# Designing a nanobody against a HEPN domain-containing protein

Target, a HEPN domain-containing protein from the TACK group: MRIDPSSEVNYRMKLCLKYLERAERFFLTKDYKECVEASQLAAENAAKAVIALRMLPSWSHDPSEELLKVAEELEGEKKEIAKKLARIAHELAPEHGIATYGKPEEGLTPWDIYDNESAYEALGKARKAVELAKRILEGEF

Starting nanobody (each chain is numbered sequentially): QVQLVESGGGLVQAGGSLRLSCAASGFSISNALAAWYRQAPGKEREWVAAIDSLTGSLKYADSVKGRFTISRDNAKNTVYLQMNSLKPEDTAVYYCYVLGEGEYWGQGTQVTVSA

Modelled complex:
Amino acid sequence: MRIDPSSEVNYRMKLCLKYLERAERFFLTKDYKECVEASQLAAENAAKAVIALRMLPSWSHDPSEELLKVAEELEGEKKEIAKKLARIAHELAPEHGIATYGKPEEGLTPWDIYDNESAYEALGKARKAVELAKRILEGEF
Amino acid sequence: QVQLVESGGGLVQAGGSLRLSCAASGFSISNALAAWYRQAPGKEREWVAAIDSLTGSLKYADSVKGRFTISRDNAKNTVYLQMNSLKPEDTAVYYCYVLGEGEYWGQGTQVTVSA
Repeated sequence: MRIDPSSEVNYRMKLCLKYLERAERFFLTKDYKECVEASQLAAENAAKAVIALRMLPSWSHDPSEELLKVAEELEGEKKEIAKKLARIAHELAPEHGIATYGKPEEGLTPWDIYDNESAYEALGKARKAVELAKRILEGEF
Repeated sequence: QVQLVESGGGLVQAGGSLRLSCAASGFSISNALAAWYRQAPGKEREWVAAIDSLTGSLKYADSVKGRFTISRDNAKNTVYLQMNSLKPEDTAVYYCYVLGEGEYWGQGTQVTVSA
């Protein structure tokens, strides 16, 4: 079986896989804020790849509402998988701003905020998000 | 139950070679991030080499590029580290690390490179 690609789905999948690769490398070298930053982008683009099945994804860093709309058009277990992916993307979305700007009102840079545990959690979510997107996209073209 | 068992360490002269093995049980390594770390006496554990979880891309620390090769054999569920042109500064305990459904460390294998 071959997915018959559209340009947007394929582009978003390429992006999400590159960000996941970067997140894993950053985790291995203990670059935790960079790991979280890349993890968020991996999950965001995994969700956007699925959104692209039905609509052009917006520029939002939280694609969860758009993905939930698309999920209602999916059949069987793919609907529930898409809802799970939407939840993951929503949970990670706040990290985009924090990983970029930190918490300036508290005097914290992004490197003050993230550690092994937070990077481990974000990376695990990103790995799951990419896996879920691949499962949804299988057979959709 | 997940278990990582390293083997292949030992004493070797500078310029020599060793091959480390890390046999995994309890889950498949084919979709996991697999890596080797090392820790020299008095130093922090440092990353050495990795196989990315989904792409399978191979990555190396600058200090070992061109000398070490990471690989895996999915049929044997085993990760390897081929270490060539060994130097005294490669002396360390080498640890297998796998991130899949959980995070797992091996117990380590000693590599000692004599001048």

All structures and binding effects described here are computed predictions, not experimental findings.

## CDR2 and its CDR1 neighbours

Would D52G be considered an affinity-maturing change?

Result: Yes, predicted affinity rises greatly, and this variant becomes the template, the design on which further substitutions are made. Binder Asp52 sits near two negative target residues, Glu21 and Glu24. Gly52 only grazes Glu24, and binder Ser53 now rests against target Arg127. Relief of charge repulsion probably explains the gain.

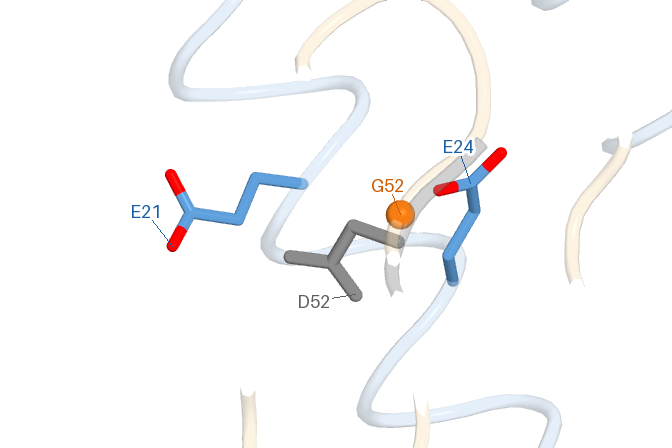
D52G, with the old side chain in gray, the new residue in orange, and target Glu21 and Glu24 in blue. Each close-up shows one of several predicted models, with close polar atoms joined by dashes; some don't hold up in repeat predictions, and the text doesn't count them.

Is T55Y a good or bad idea for binding?

Result: A bad idea; predicted binding drops sharply. Binder Thr55 lies against target Leu17, whereas the tyrosine variant cannot be placed reliably on the target. The ring may be too bulky here.

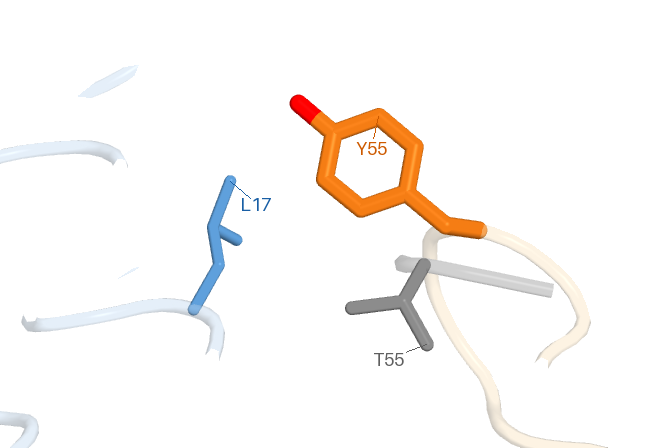
T55Y beside target Leu17.

Is L33G+E103N likely to gain or lose affinity?

Result: It is predicted to lose a great deal. In the template, binder Leu33 contacts target Glu24 and Leu28, and binder Glu103 meets target Tyr120. The variant has no dependable binding arrangement, and either substitution could be responsible.

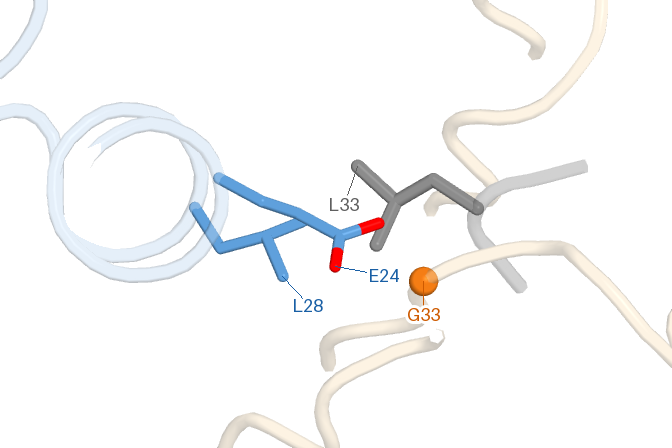
L33G beside target Glu24 and Leu28.

Does A34L+S57T reduce affinity for the target?

Result: No, modelled affinity increases, making this the template. Binder Thr57 keeps serine's hydrogen bond to target Glu21 and adds packing there, while binder Thr55 gains a hydrogen bond to the same glutamate. Binder position 34 makes no consistent target contact before or after, though an indirect contribution remains possible.

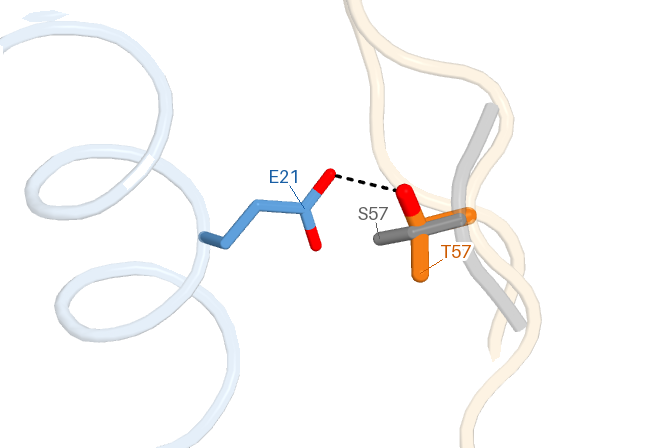
S57T beside target Glu21.

Would S53Q strengthen the binder's grip?

Result: No, the predicted grip is much weaker. Binder Ser53 hydrogen-bonds through its side chain to target Glu24 and Arg127. Glutamine keeps the Arg127 bond but holds Glu24 only through its backbone, and binder Asn31 loses its backbone bond to Arg127. New contacts from binder Lys59 and Leu99 do not compensate, suggesting that serine's short bridge matters.

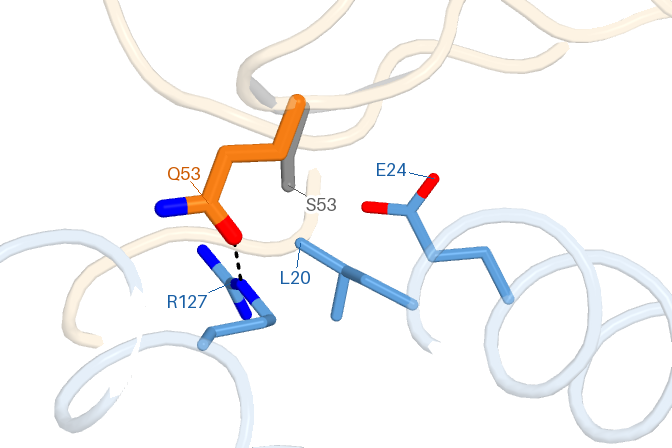
S53Q among target Leu20, Glu24 and Arg127.

Would S53A+T57S count as affinity maturation?

Result: No, it erodes predicted affinity. Binder Ala53 lacks the hydroxyl that bonds to target Glu24 and Arg127, while binder Ser57 keeps its hydrogen bond to target Glu21 but gives up threonine's packing. Both losses may contribute.

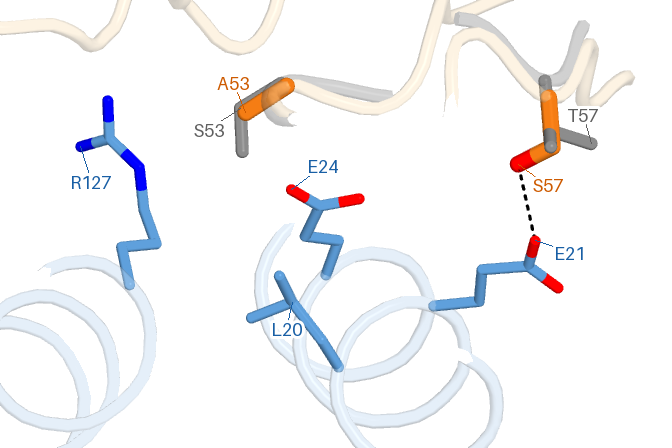
S53A+T57S with target Leu20, Glu21, Glu24 and Arg127.

## Where CDR2 and CDR3 meet the target helices

L54T+Y97T: good idea or bad idea for binding?

Result: Bad idea; computed binding falls steeply. In the template, binder Leu54 touches target Leu20, Val130 and Glu131, and binder Tyr97 touches target Leu28. Two small threonines offer less nonpolar surface, which may explain why no reliable complex emerges.

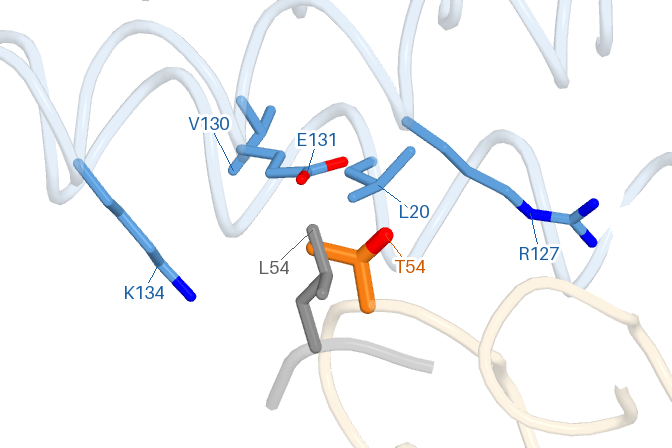
L54T with target Leu20, Arg127, Val130, Glu131 and Lys134.

Is L54F+L99F more likely to gain affinity or lose it?

Result: It is expected to gain, and it becomes the template. Binder Phe54 keeps leucine's contacts and also reaches target Arg127 and Lys134. Binder Phe99 retains target Phe27 and Tyr120 and adds Leu123 and Gly124. The broader rings plausibly cover the helices better, though neither is tested alone. Elsewhere, binder Glu44 gains a salt bridge to target Lys30, and binder Tyr37 loses its hydrogen bond to the backbone of target Leu28.

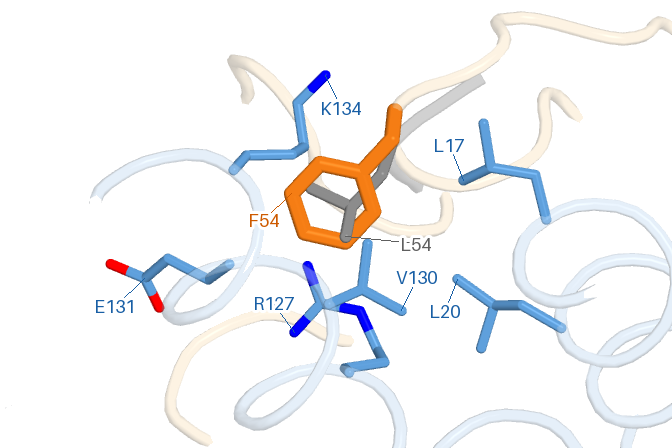
L54F with target Leu17, Leu20, Arg127, Val130, Glu131 and Lys134.

Does Y97H+E101Y reduce the binder's affinity?

Result: Yes, predicted affinity decreases greatly. Binder Tyr97 rests against target Phe27, which histidine hardly reaches, and binder Leu33 loses contact with target Leu28. Replacing binder Glu101 removes a negative charge near target Glu131, but the tyrosine finds no lasting partner. Lost packing may outweigh any electrostatic relief.

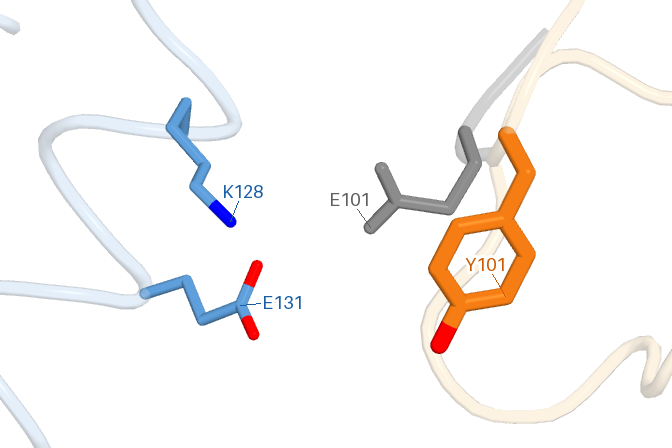
E101Y near target Lys128 and Glu131.

## Around target Glu21 and Leu28

Would N31S+G52L tighten the grip on the target?

Result: No, modelled binding stays roughly where it was, so the template is unchanged. Binder position 31 bonds to target Arg127 through its backbone, which serine also does. Binder Leu52 settles against target Glu21, suggesting room for an uncharged side chain, while binder Lys59 comes near the similarly charged target Arg25.

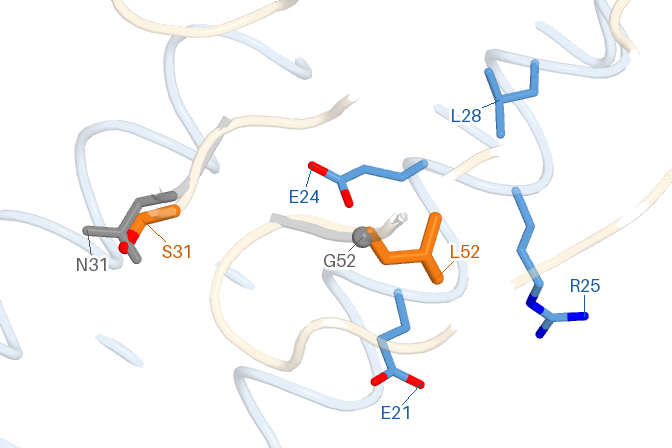
N31S+G52L with target Glu21, Glu24, Arg25 and Leu28.

Is A50R+T55S a good or bad idea for binding?

Result: A bad one; predicted binding drops heavily, and no trustworthy placement is found. Binder Ala50 just brushes target Leu28, so arginine might crowd this spot or repel target Arg25. Serine also lacks the methyl group that may help binder Thr55 fit against target Leu17 and Glu21.

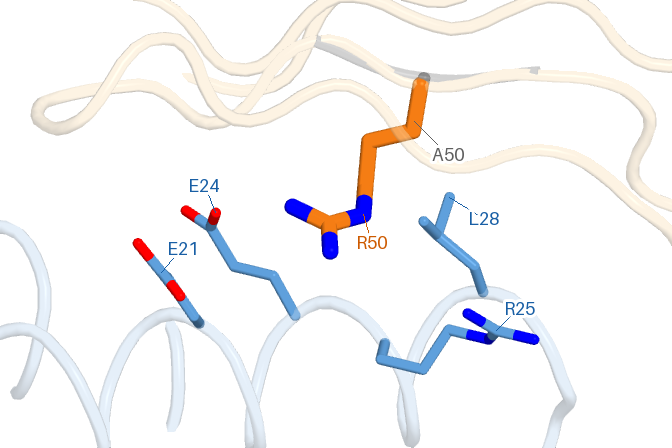
A50R laid onto the template's pose, with target Glu21, Glu24, Arg25 and Leu28.

Is T57V likely to gain or lose affinity?

Result: Likely neither; predicted affinity holds, and the template keeps Thr57. Valine, similar in shape, still lies against target Glu21 but cannot hydrogen-bond to it. Shape may therefore matter more than the hydroxyl here.

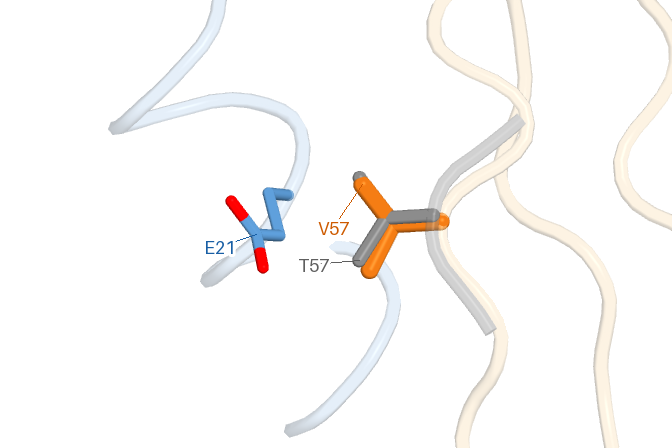
T57V beside target Glu21.

Does T55W+E103Y lower affinity for the target?

Result: Yes, computed affinity falls a long way. Binder Trp55 touches target Leu17, Leu20 and Val130 but gives up threonine's hydrogen bond and packing with Glu21. Binder Tyr103 still meets target Tyr120, while the salt bridge from binder Glu44 to target Lys30 disappears. Like T55Y, this argues against a large ring at 55, although Tyr103 may contribute.

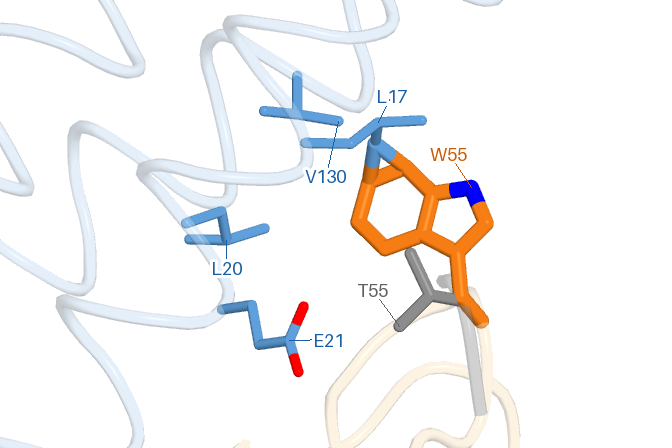
T55W with target Leu17, Leu20, Glu21 and Val130.

## Around target Phe27 and Glu24

Would L33F+A50G strengthen the binder's hold?

Result: No, the predicted hold weakens. Binder Phe33 keeps target Glu24 and Leu28 and adds Leu123, while Gly50 loses alanine's faint contact with Leu28. Binder Lys59 also gains a salt bridge to target Glu21, so the contacts do not readily explain the decline.

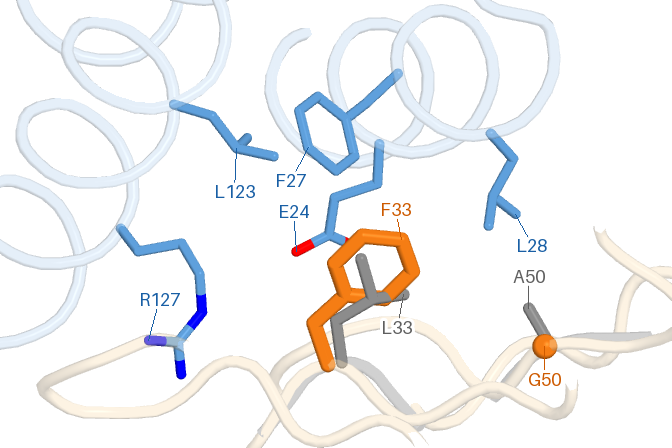
L33F+A50G with target Glu24, Phe27, Leu28, Leu123 and Arg127.

Would F99Y+G100R be an affinity-maturing change?

Result: No, modelled affinity erodes. Binder Tyr99 hydrogen-bonds to the backbone of target Tyr120 and Gly124, but trades packing against Phe27 and Gly124 for Arg127. Binder Arg100 keeps glycine's backbone bond to Arg127. Despite contacts gained elsewhere, losing Phe27 or placing a positive charge near Arg127 may be costly.

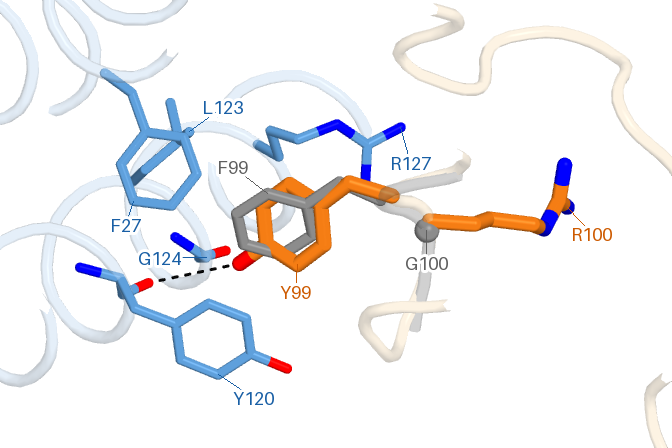
F99Y+G100R with target Phe27, Tyr120, Leu123, Gly124 and Arg127.

G52E: good idea or bad idea for binding?

Result: Bad idea; predicted binding drops. Unlike glycine, binder Glu52 presses against target Glu21, but it restores a negative charge beside Glu21 and Glu24. Binder Thr55 also loses contact with target Leu17. Since leucine is tolerated at 52 alongside N31S, charge is a likelier cause than size.

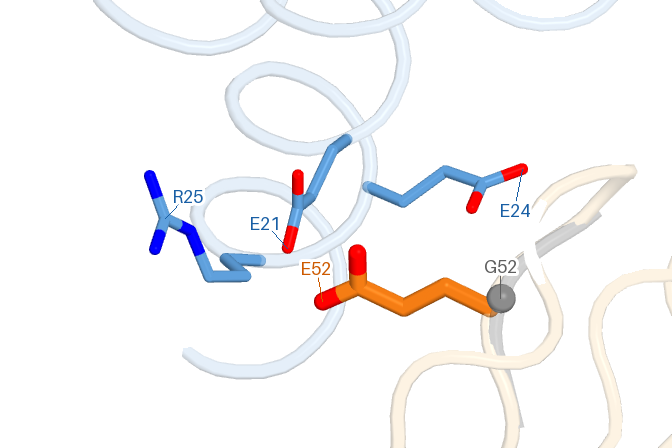
G52E near target Glu21, Glu24 and Arg25.

## The whole interface

The best design carries A34L+D52G+L54F+S57T+L99F. Its interface is modelled with confidence, and it is predicted to bind far better than the starting nanobody.

Final sequence: QVQLVESGGGLVQAGGSLRLSCAASGFSISNALLAWYRQAPGKEREWVAAIGSFTGTLKYADSVKGRFTISRDNAKNTVYLQMNSLKPEDTAVYYCYVFGEGEYWGQGTQVTVSA

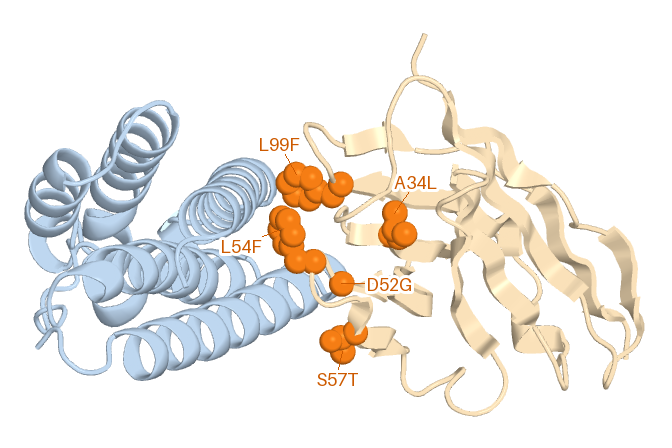
The final complex, with the target in pale blue, the binder in pale orange and side chains that differ from the start as orange spheres.

Facing target Glu21 and Glu24, the predictions favor uncharged binder residues: glycine at 52 (leucine appears tolerated), serine at 53 to bridge target Glu24 and Arg127, threonine at 55, and threonine or valine at 57.

For packing, they favor phenylalanine at binder positions 54 and 99, introduced as a pair, the first against target Leu20 and Val130 and the second against target Phe27, Tyr120 and Leu123. They also favor keeping binder Leu33, Ala50 and Tyr97 around target Phe27 and Leu28, though that evidence comes only from paired substitutions.

The predictions argue against an acidic side chain at binder position 52, loss of the hydroxyl at 53, a large ring at 55 and, less certainly, smaller side chains at the main packing positions.